# Substitutions in a minibinder against a bacterial four helix bundle protein

The binder covered a patch of helix and loop on its target, a bacterial four helix bundle protein. This surface combined a charged stretch near the target's N-terminus, a largely polar turn between two helices, and a group of nonpolar helical side chains.

Target sequence: MVNINRKSRSFRDLDVWRKSIDLVKEIYQITGKFPPSEIYGLTNQIRRAAVSIPSNIAEGQGRNSAKEFRQFLGIALGSVAEIETQLIIAQEIGYLSNEKFDFLIISLDTIRKMIKSLAKALK

Starting binder, 68 residues: SEEESEELYEEKREEVIEEAREAGLDQDQIDFYAGALKIDYIQNGGNQEVFVEIYEAFIEEIRELAAQ

Predicted structure:
């Protein structure tokens, strides 16, 4: 019996991809509480950056190239930094409690470290 | 045991690298498969049955690339 899922490796099997999906869920929940005036502003910007992380991990994994995968991981790391900046802004302007900010920063730091570990394994 | 799992990993890593080289893959492609195998080994905690299935999938993929 042939197991198609085992013969066709998926980015869904990567722990970093799964954790980045969890981050996206948290970002959507927290930004859903931002003022409606931010729908096309900070809310949209953070959500796009958050989605970019798992998207780039998945795209890089599918390339069969260490160099290309590392390039996509670099783009994902850029999105991590963008989200960190946007969360700092949200905290500074009062949209995000210190407690939620700290939780999200820890989650983001974990993902950053996992992306760097993956990139190092590809060298 | 952990020692048995590490020996199995090293053995299969060398086999993946050699299979990729014999298939004509360049160093960048070899590095991709070796790195991916390492990450899978770490993620699965050295579970030997799961690791062997992953290794077999890598070998099959490499052979399919060589056939193109």
């Amino acid at each position: 019996m042939v197991n198609i899922n085992r013969k066709s490796r998926s980015f869904r099997d990567l722990d970093v991809w799964r954790k980045s999906i969890d981050l996206v869920k948290e970002i959507y929940q927290i930004t859903g509480k931002f003022p409606p005036s931010e729908i096309y502003g900070l809310t949209n910007q953070i959500r796009r950056a958050a989605v970019s992380i798992p998207s780039n991990i998945a795209e890089g994994q599918g390339r069969n190239s260490a160099k290309e995968f590392r390039q996509f991981l670099g783009i994902a790391l850029g999105s991590v930094a963008e989200i960190e900046t946007q969360l700092i802004i949200a905290q500074e302007i009062g949209y995000l409690s210190n407690e939620k900010f700290d939780f999200l920063i820890i989650s983001l730091d974990t993902i950053r470290k996992m992306i760097k570990s993956l990139a190092k394994a590809l060298k | 045991s952990e020692e048995e799992s590490e020996e199995l990993y090293e053995e299969k890593r060398e086999e993946v690298i050699e299979e990729a080289r014999e298939a004509g893959l360049d160093q960048d492609q070899i590095d991709f498969y070796a790195g991916a195998l390492k990450i899978d080994y770490i993620q699965n905690g050295g579970n030997q049955e799961v690791f062997v299935e992953i290794y077999e999938a890598f070998i099959e993929e490499i052979r399919e690339l060589a056939a193109q």

All structures and outcomes here were computed, so statements about binding reflect predicted interface quality and were never tested by experiment.

In the starting design, the binder's second helix made most of the contacts. Its D28 hydrogen-bonded to target S65 and the backbone of A66 and K67, while its F32 lay against target Q61, N64, S65, A66 and F69. Binder I39 rested on target L118 and A121, and binder Q43 hydrogen-bonded to the backbone of target D13 and D15 while touching L14 and D15. From the third helix, binder F58 met target R9. Each variant was built on the best design so far, the incumbent, and compared with it.

## E53D

For binding to the target, E53D was predicted to be neutral. The glutamate, in the binder's third helix, had no lasting target contact, and the shorter aspartate only grazed target K7. The charge was conserved and little changed at the interface. The starting design remained the incumbent.

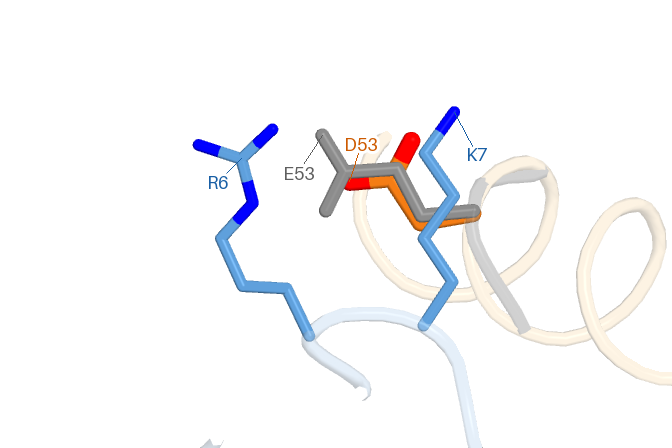
E53D is shown with the old side chain in gray, the new one in orange, and target R6 and K7 in blue. Throughout, dashed lines are the polar contacts of just the one model drawn; the text goes by what most predictions agree on, which may be fewer bonds.

## E61D

The E61D form was predicted to perform on a par with the incumbent and was not kept. Binder E61, also in the third helix, had only brushed target N64. The variant could not be placed reliably on the target, so its contacts offered no explanation.

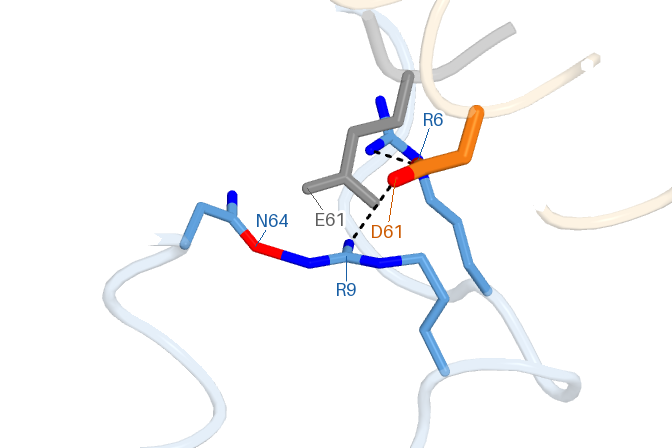
E61D is shown with target R6, R9 and N64.

## I54K

I54K was expected to leave the binder holding the target more tightly. The isoleucine in the third helix had made no stable contact, whereas the lysine formed a salt bridge with target D13. A long, positively charged side chain suits an exposed carboxylate, and this pairing probably outweighed the loss of packing between binder Q43 and target L14. The variant became the incumbent.

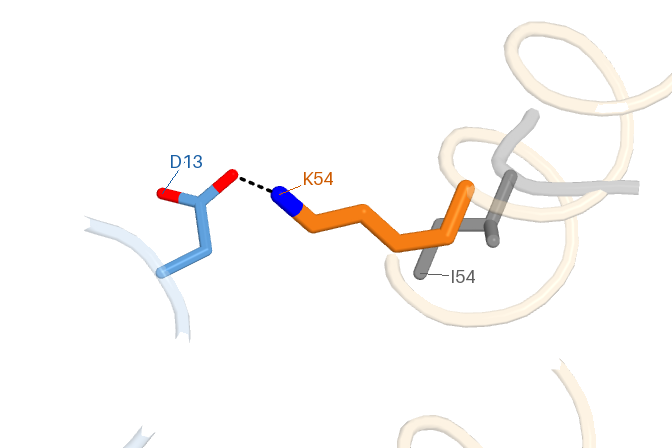
I54K is shown with target D13.

## E61S

With E61S, the binder was predicted to grip the target more loosely than the incumbent did. The glutamate had lightly touched target S8, R9 and N64, while serine made no sustained contact. Binder Q43 regained target L14, apparently without compensating. Removing a negative charge near target R9 may have cost some electrostatic attraction, and E61 stayed.

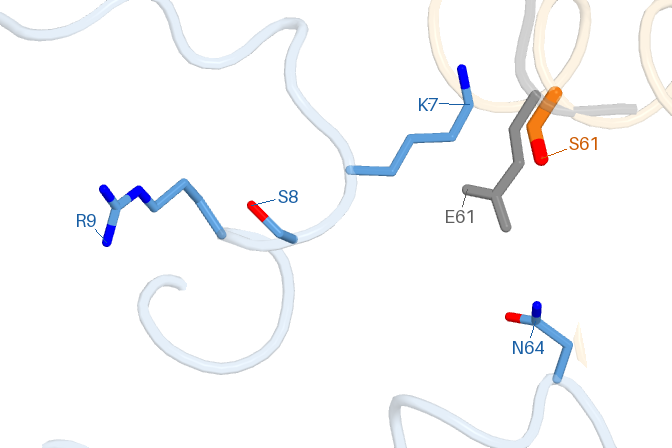
E61S is shown with target K7, S8, R9 and N64.

## I39T

I39T was predicted to be strongly detrimental to binding. The isoleucine in the second helix had sat against target L118 and A121, and with threonine no reliable binding pose emerged. A smaller side chain bearing a hydroxyl was presumably a poor match for this nonpolar patch. The substitution was dropped.

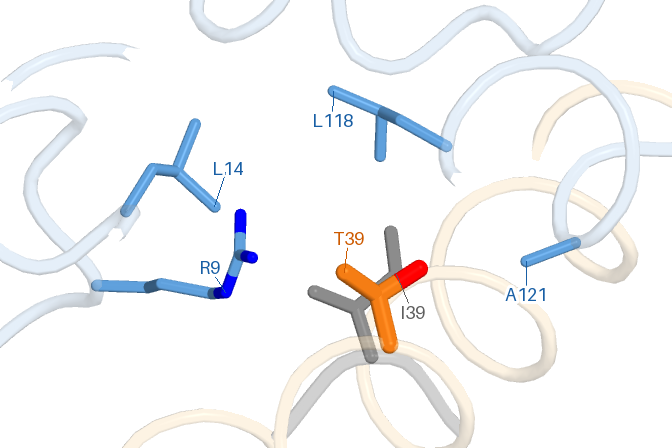
The I39T variant is laid onto the earlier design's pose, with target R9, L14, L118 and A121.

## G35A

Against the target, the G35A form was computed to perform far worse than the incumbent. Binder G35, in the second helix, had just skimmed target A121 and L122, and the alanine variant had no dependable placement. Alanine usually favors a helix, but here its methyl group may have found no room between the two proteins. Glycine was retained.

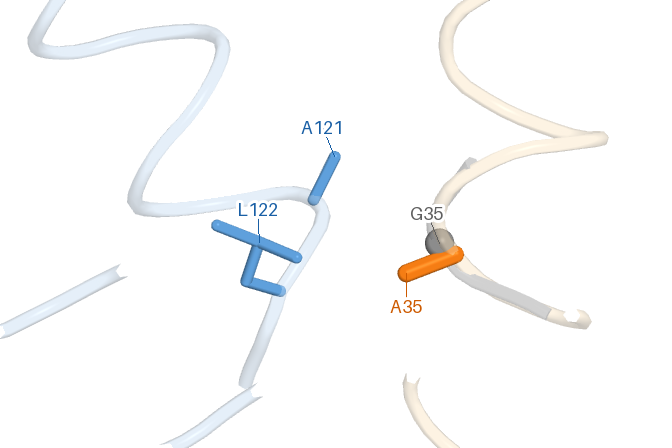
G35A is shown with target A121 and L122.

## I39V

I39V was expected to leave the binder holding the target much less tightly, and it was set aside. Where isoleucine had covered target L118 and A121, valine gave no trustworthy pose. Valine is also nonpolar and branched but has one carbon fewer. Taken with I39T, this suggested that the position needed isoleucine's reach and that nonpolar character alone was insufficient.

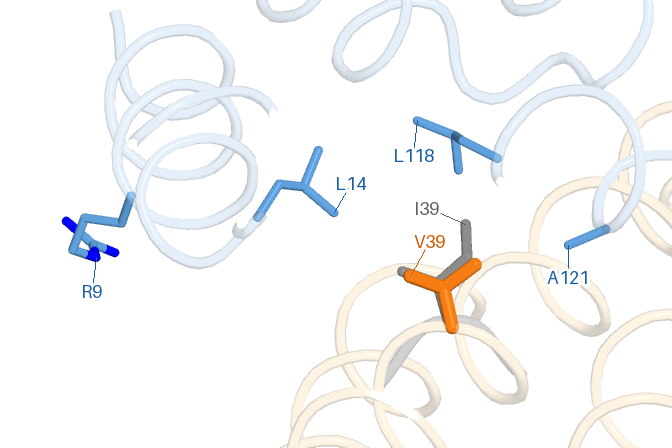
I39V is shown with target R9, L14, L118 and A121.

## E61D alongside K54

Once E61D was made in the design carrying K54, the predicted grip was about as tight as the incumbent's. The glutamate's faint contacts with target S8, R9 and N64 gave way to packing and a salt bridge between the aspartate and target R6. Since aspartate was tolerated twice and serine was not, charge seemed to matter more here than length. The incumbent kept E61.

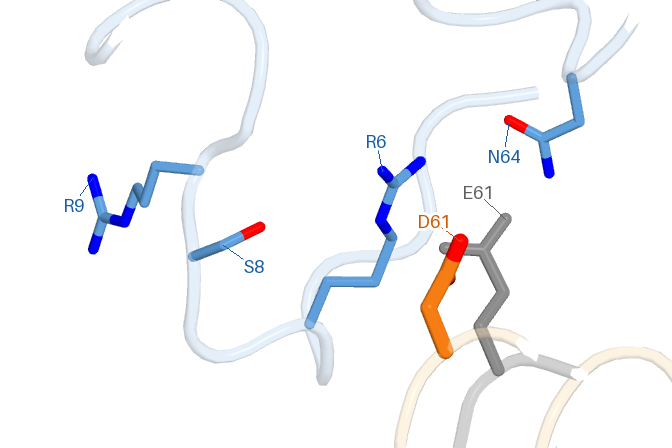
E61D is shown with target R6, S8, R9 and N64.

## A36M

For binding to the target, A36M was predicted to be highly beneficial. The alanine in the second helix had no consistent contact, but methionine reached target L14 and F69. Its long, flexible, nonpolar side chain probably filled space that alanine had left empty, burying more hydrophobic surface. The new incumbent carried both M36 and K54.

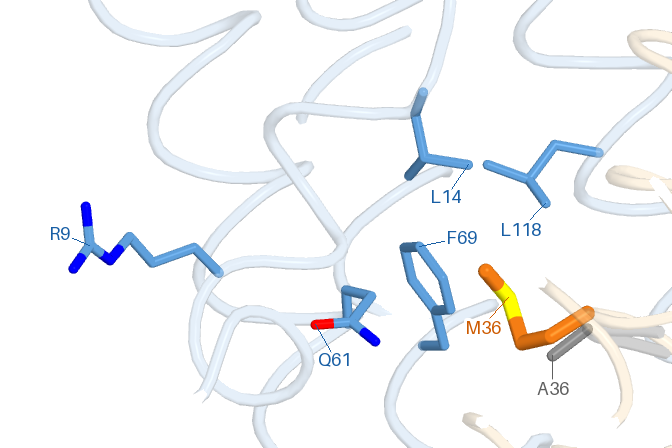
A36M is shown with target R9, L14, Q61, F69 and L118.

## E64D

The E64D form was modelled as performing level with the incumbent. Neither acid, late in the binder's third helix, held a contact with the target, which fitted the lack of effect. Binder Q43 picked up target L14 again without evident benefit, and the substitution was not carried forward.

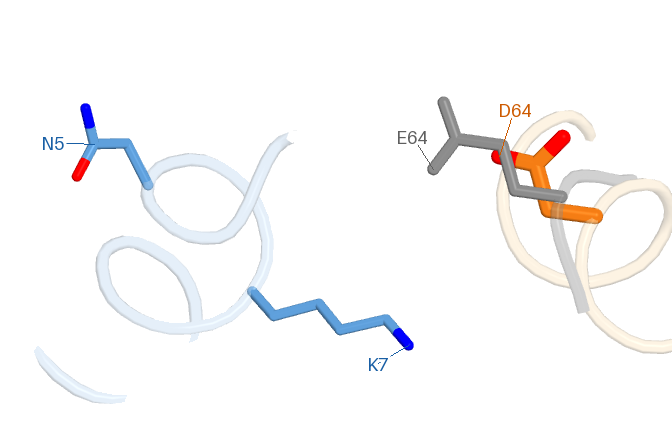
E64D is shown with target N5 and K7.

## K38M

K38M was expected to leave the binder attached about as tightly as before. At this second-helix position, lysine and methionine both leaned on target A121. The contact probably used the hydrocarbon part of lysine, which methionine could replace without needing a charge. The incumbent was unchanged.

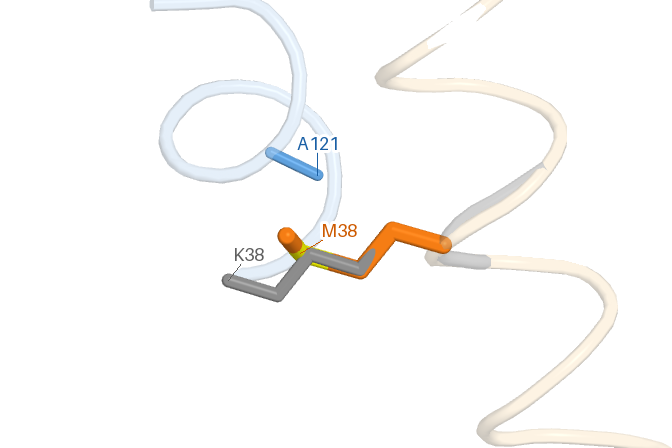
K38M is shown with target A121.

## K38R

With K38R, the binder's predicted grip roughly matched the incumbent's. Arginine lay against target A121 as lysine had, and binder Q43 recovered its contact with target L14. All three long side chains at position 38 appeared to serve equally well, so lysine stayed.

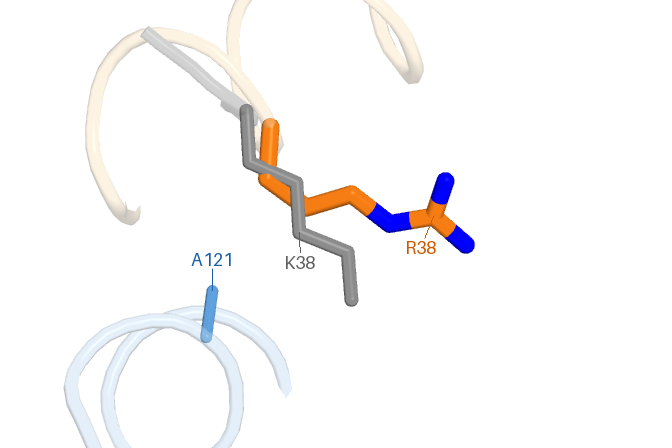
K38R is shown with target A121.

## E60R

E60R was computed to be neutral for binding and was not adopted. The glutamate in the third helix had formed a salt bridge with target K7, while arginine found no stable partner. That even a charge reversal was tolerated suggested the bridge contributed little, as is common for ion pairs exposed to water.

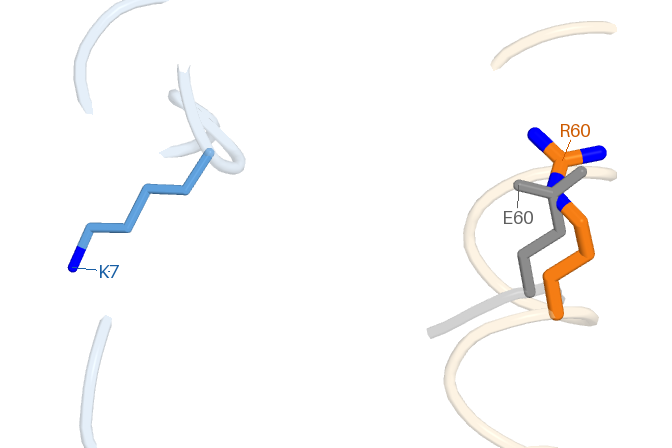
E60R is shown with target K7.

## A57L

Against the target, the A57L form was predicted to do about as well as the incumbent. The alanine in the third helix had contacted target K7. Leucine lay against target R9 instead, and binder F58 also regained contact with R9. The exchange may simply have balanced out, and A57 was retained.

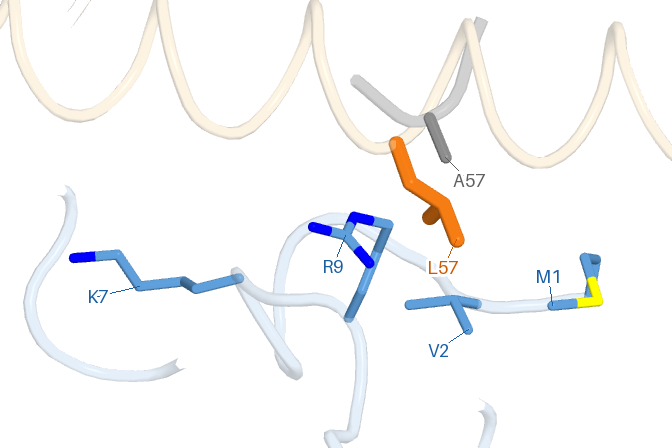
A57L is shown with target M1, V2, K7 and R9.

## Q43S

Q43S was expected to weaken the binder's hold on the target. The glutamine in the second helix had hydrogen-bonded to the backbone of both target D13 and D15 and packed against D15. Serine offered only hydrogen bonding to D15. It was probably too short to span the same stretch of backbone, and the variant was discarded.

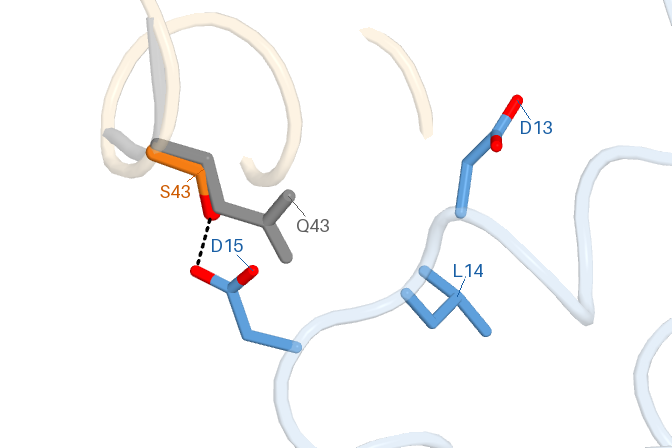
Q43S is shown with target D13, L14 and D15.

## Y33F

After Y33F, the binder was predicted to grip about as firmly as the incumbent. The tyrosine in the second helix had made only glancing contact with target N64, and phenylalanine made none that persisted. Binder Q43 again picked up target L14. The hydroxyl seemed dispensable, but removing it brought no advantage and Y33 stayed.

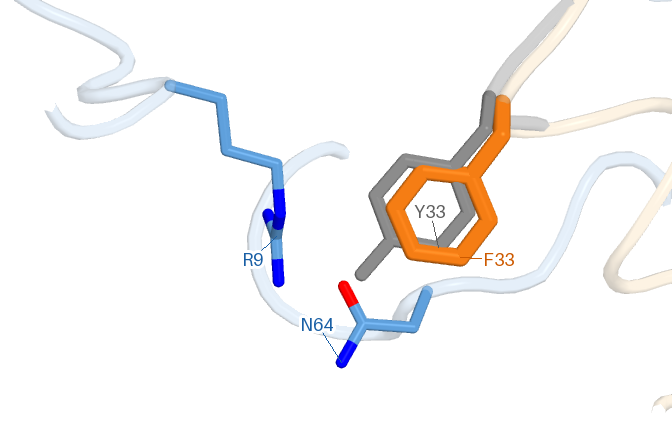
Y33F is shown with target R9 and N64.

## Q43I

For binding to the target, Q43I was predicted to be severely detrimental. Isoleucine still touched target D15, but glutamine's hydrogen bonds to the backbone of target D13 and D15 were gone. Serine, which kept some hydrogen bonding, had cost less, so polar bonding appeared to be the main job of this position. Q43 was retained.

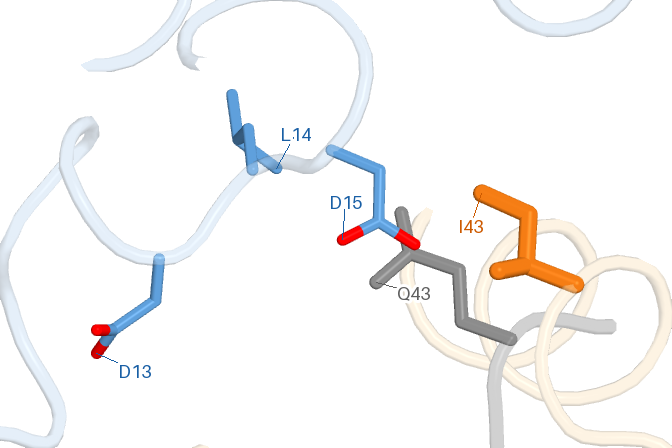
Q43I is shown with target D13, L14 and D15.

## F32Q

The F32Q form was computed to perform worse than the incumbent. The ring, on the second helix, had nestled against target Q61, N64, S65, A66 and F69. Glutamine hydrogen-bonded to the backbone of target Q61 and S65 and touched N64, S65, A66, F69 and L122, while binder E61 gained packing against target R9.

However, binder D28 lost a hydrogen bond to the backbone of target A66, and binder M36 lost contact with target F69. The rigid ring may have helped seat these neighbors in a way that new polar contacts could not replace. F32 stayed.

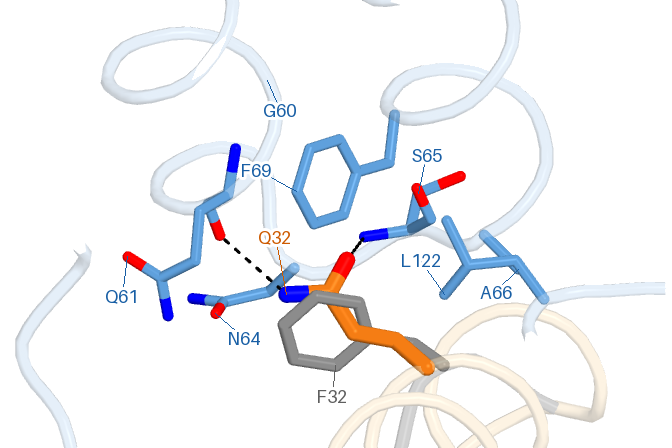
F32Q is shown with target G60, Q61, N64, S65, A66, F69 and L122.

## F58I

F58I was expected to tighten the binder's hold on the target. Although this third-helix phenylalanine had met target R9 in the starting design, it had no steady contact in the incumbent. Isoleucine packed against R9, perhaps because its compact, branched shape fitted the arginine's hydrocarbon stem better than the ring did. The substitution was kept.

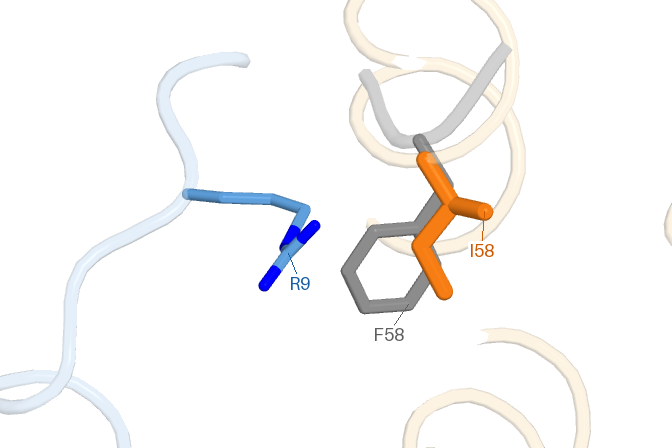
F58I is shown with target R9.

## The design carrying A36M, I54K and F58I

The best design overall combined these three substitutions. It ranked far above the start in predicted binding, and its interface was modelled with confidence.

Final binder: SEEESEELYEEKREEVIEEAREAGLDQDQIDFYAGMLKIDYIQNGGNQEVFVEKYEAIIEEIRELAAQ

Binder D28, F32, I39 and Q43 kept their main contacts, with F32 also reaching target R9. Binder M36 lay against target F69, though no longer L14, and binder K38 against target A121. Along the third helix, K54, E56 and E61 formed salt bridges with target D13, K7 and R9 respectively, while binder A57 touched target K7 and binder I58 touched target R9.

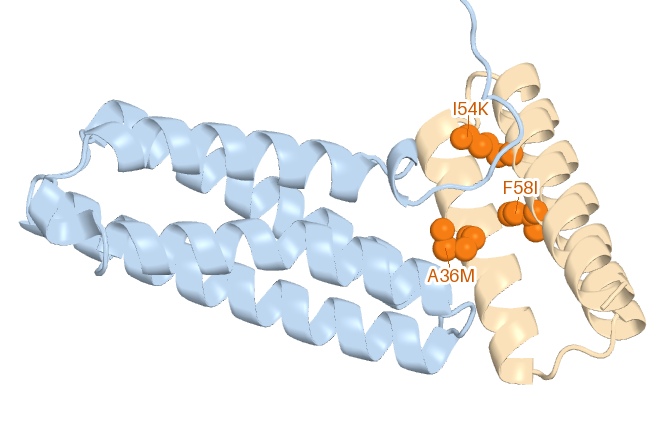
The whole final complex is shown with the target in pale blue, the binder in pale orange, and the side chains changed by A36M, I54K and F58I as orange spheres.

## What this target wanted from a binder

The predictions favored a closely fitted second helix on the binder: phenylalanine at 32, a long nonpolar methionine at 36 reaching target F69, isoleucine at 39 over target L118 and A121, and glycine at 35. Glutamine at 43 tied this helix to the backbone of target D13 and D15. Binder D28 hydrogen-bonded at the other end, although no variant tested it.

On the third helix, the predictions favored lysine at 54 opposite target D13, isoleucine at 58 against target R9, and an acid at 61 near the target's arginines. Binder positions 33, 38, 53, 57, 60 and 64 tolerated the substitutions tried without improving.

They argued against adding bulk at binder position 35, shortening 39, replacing the glutamine at 43 with a short or nonpolar side chain, trading the ring at 32 for an amide, and exchanging the acid at 61 for serine. Extra hydrogen bonds or salt bridges did not by themselves ensure better predicted binding.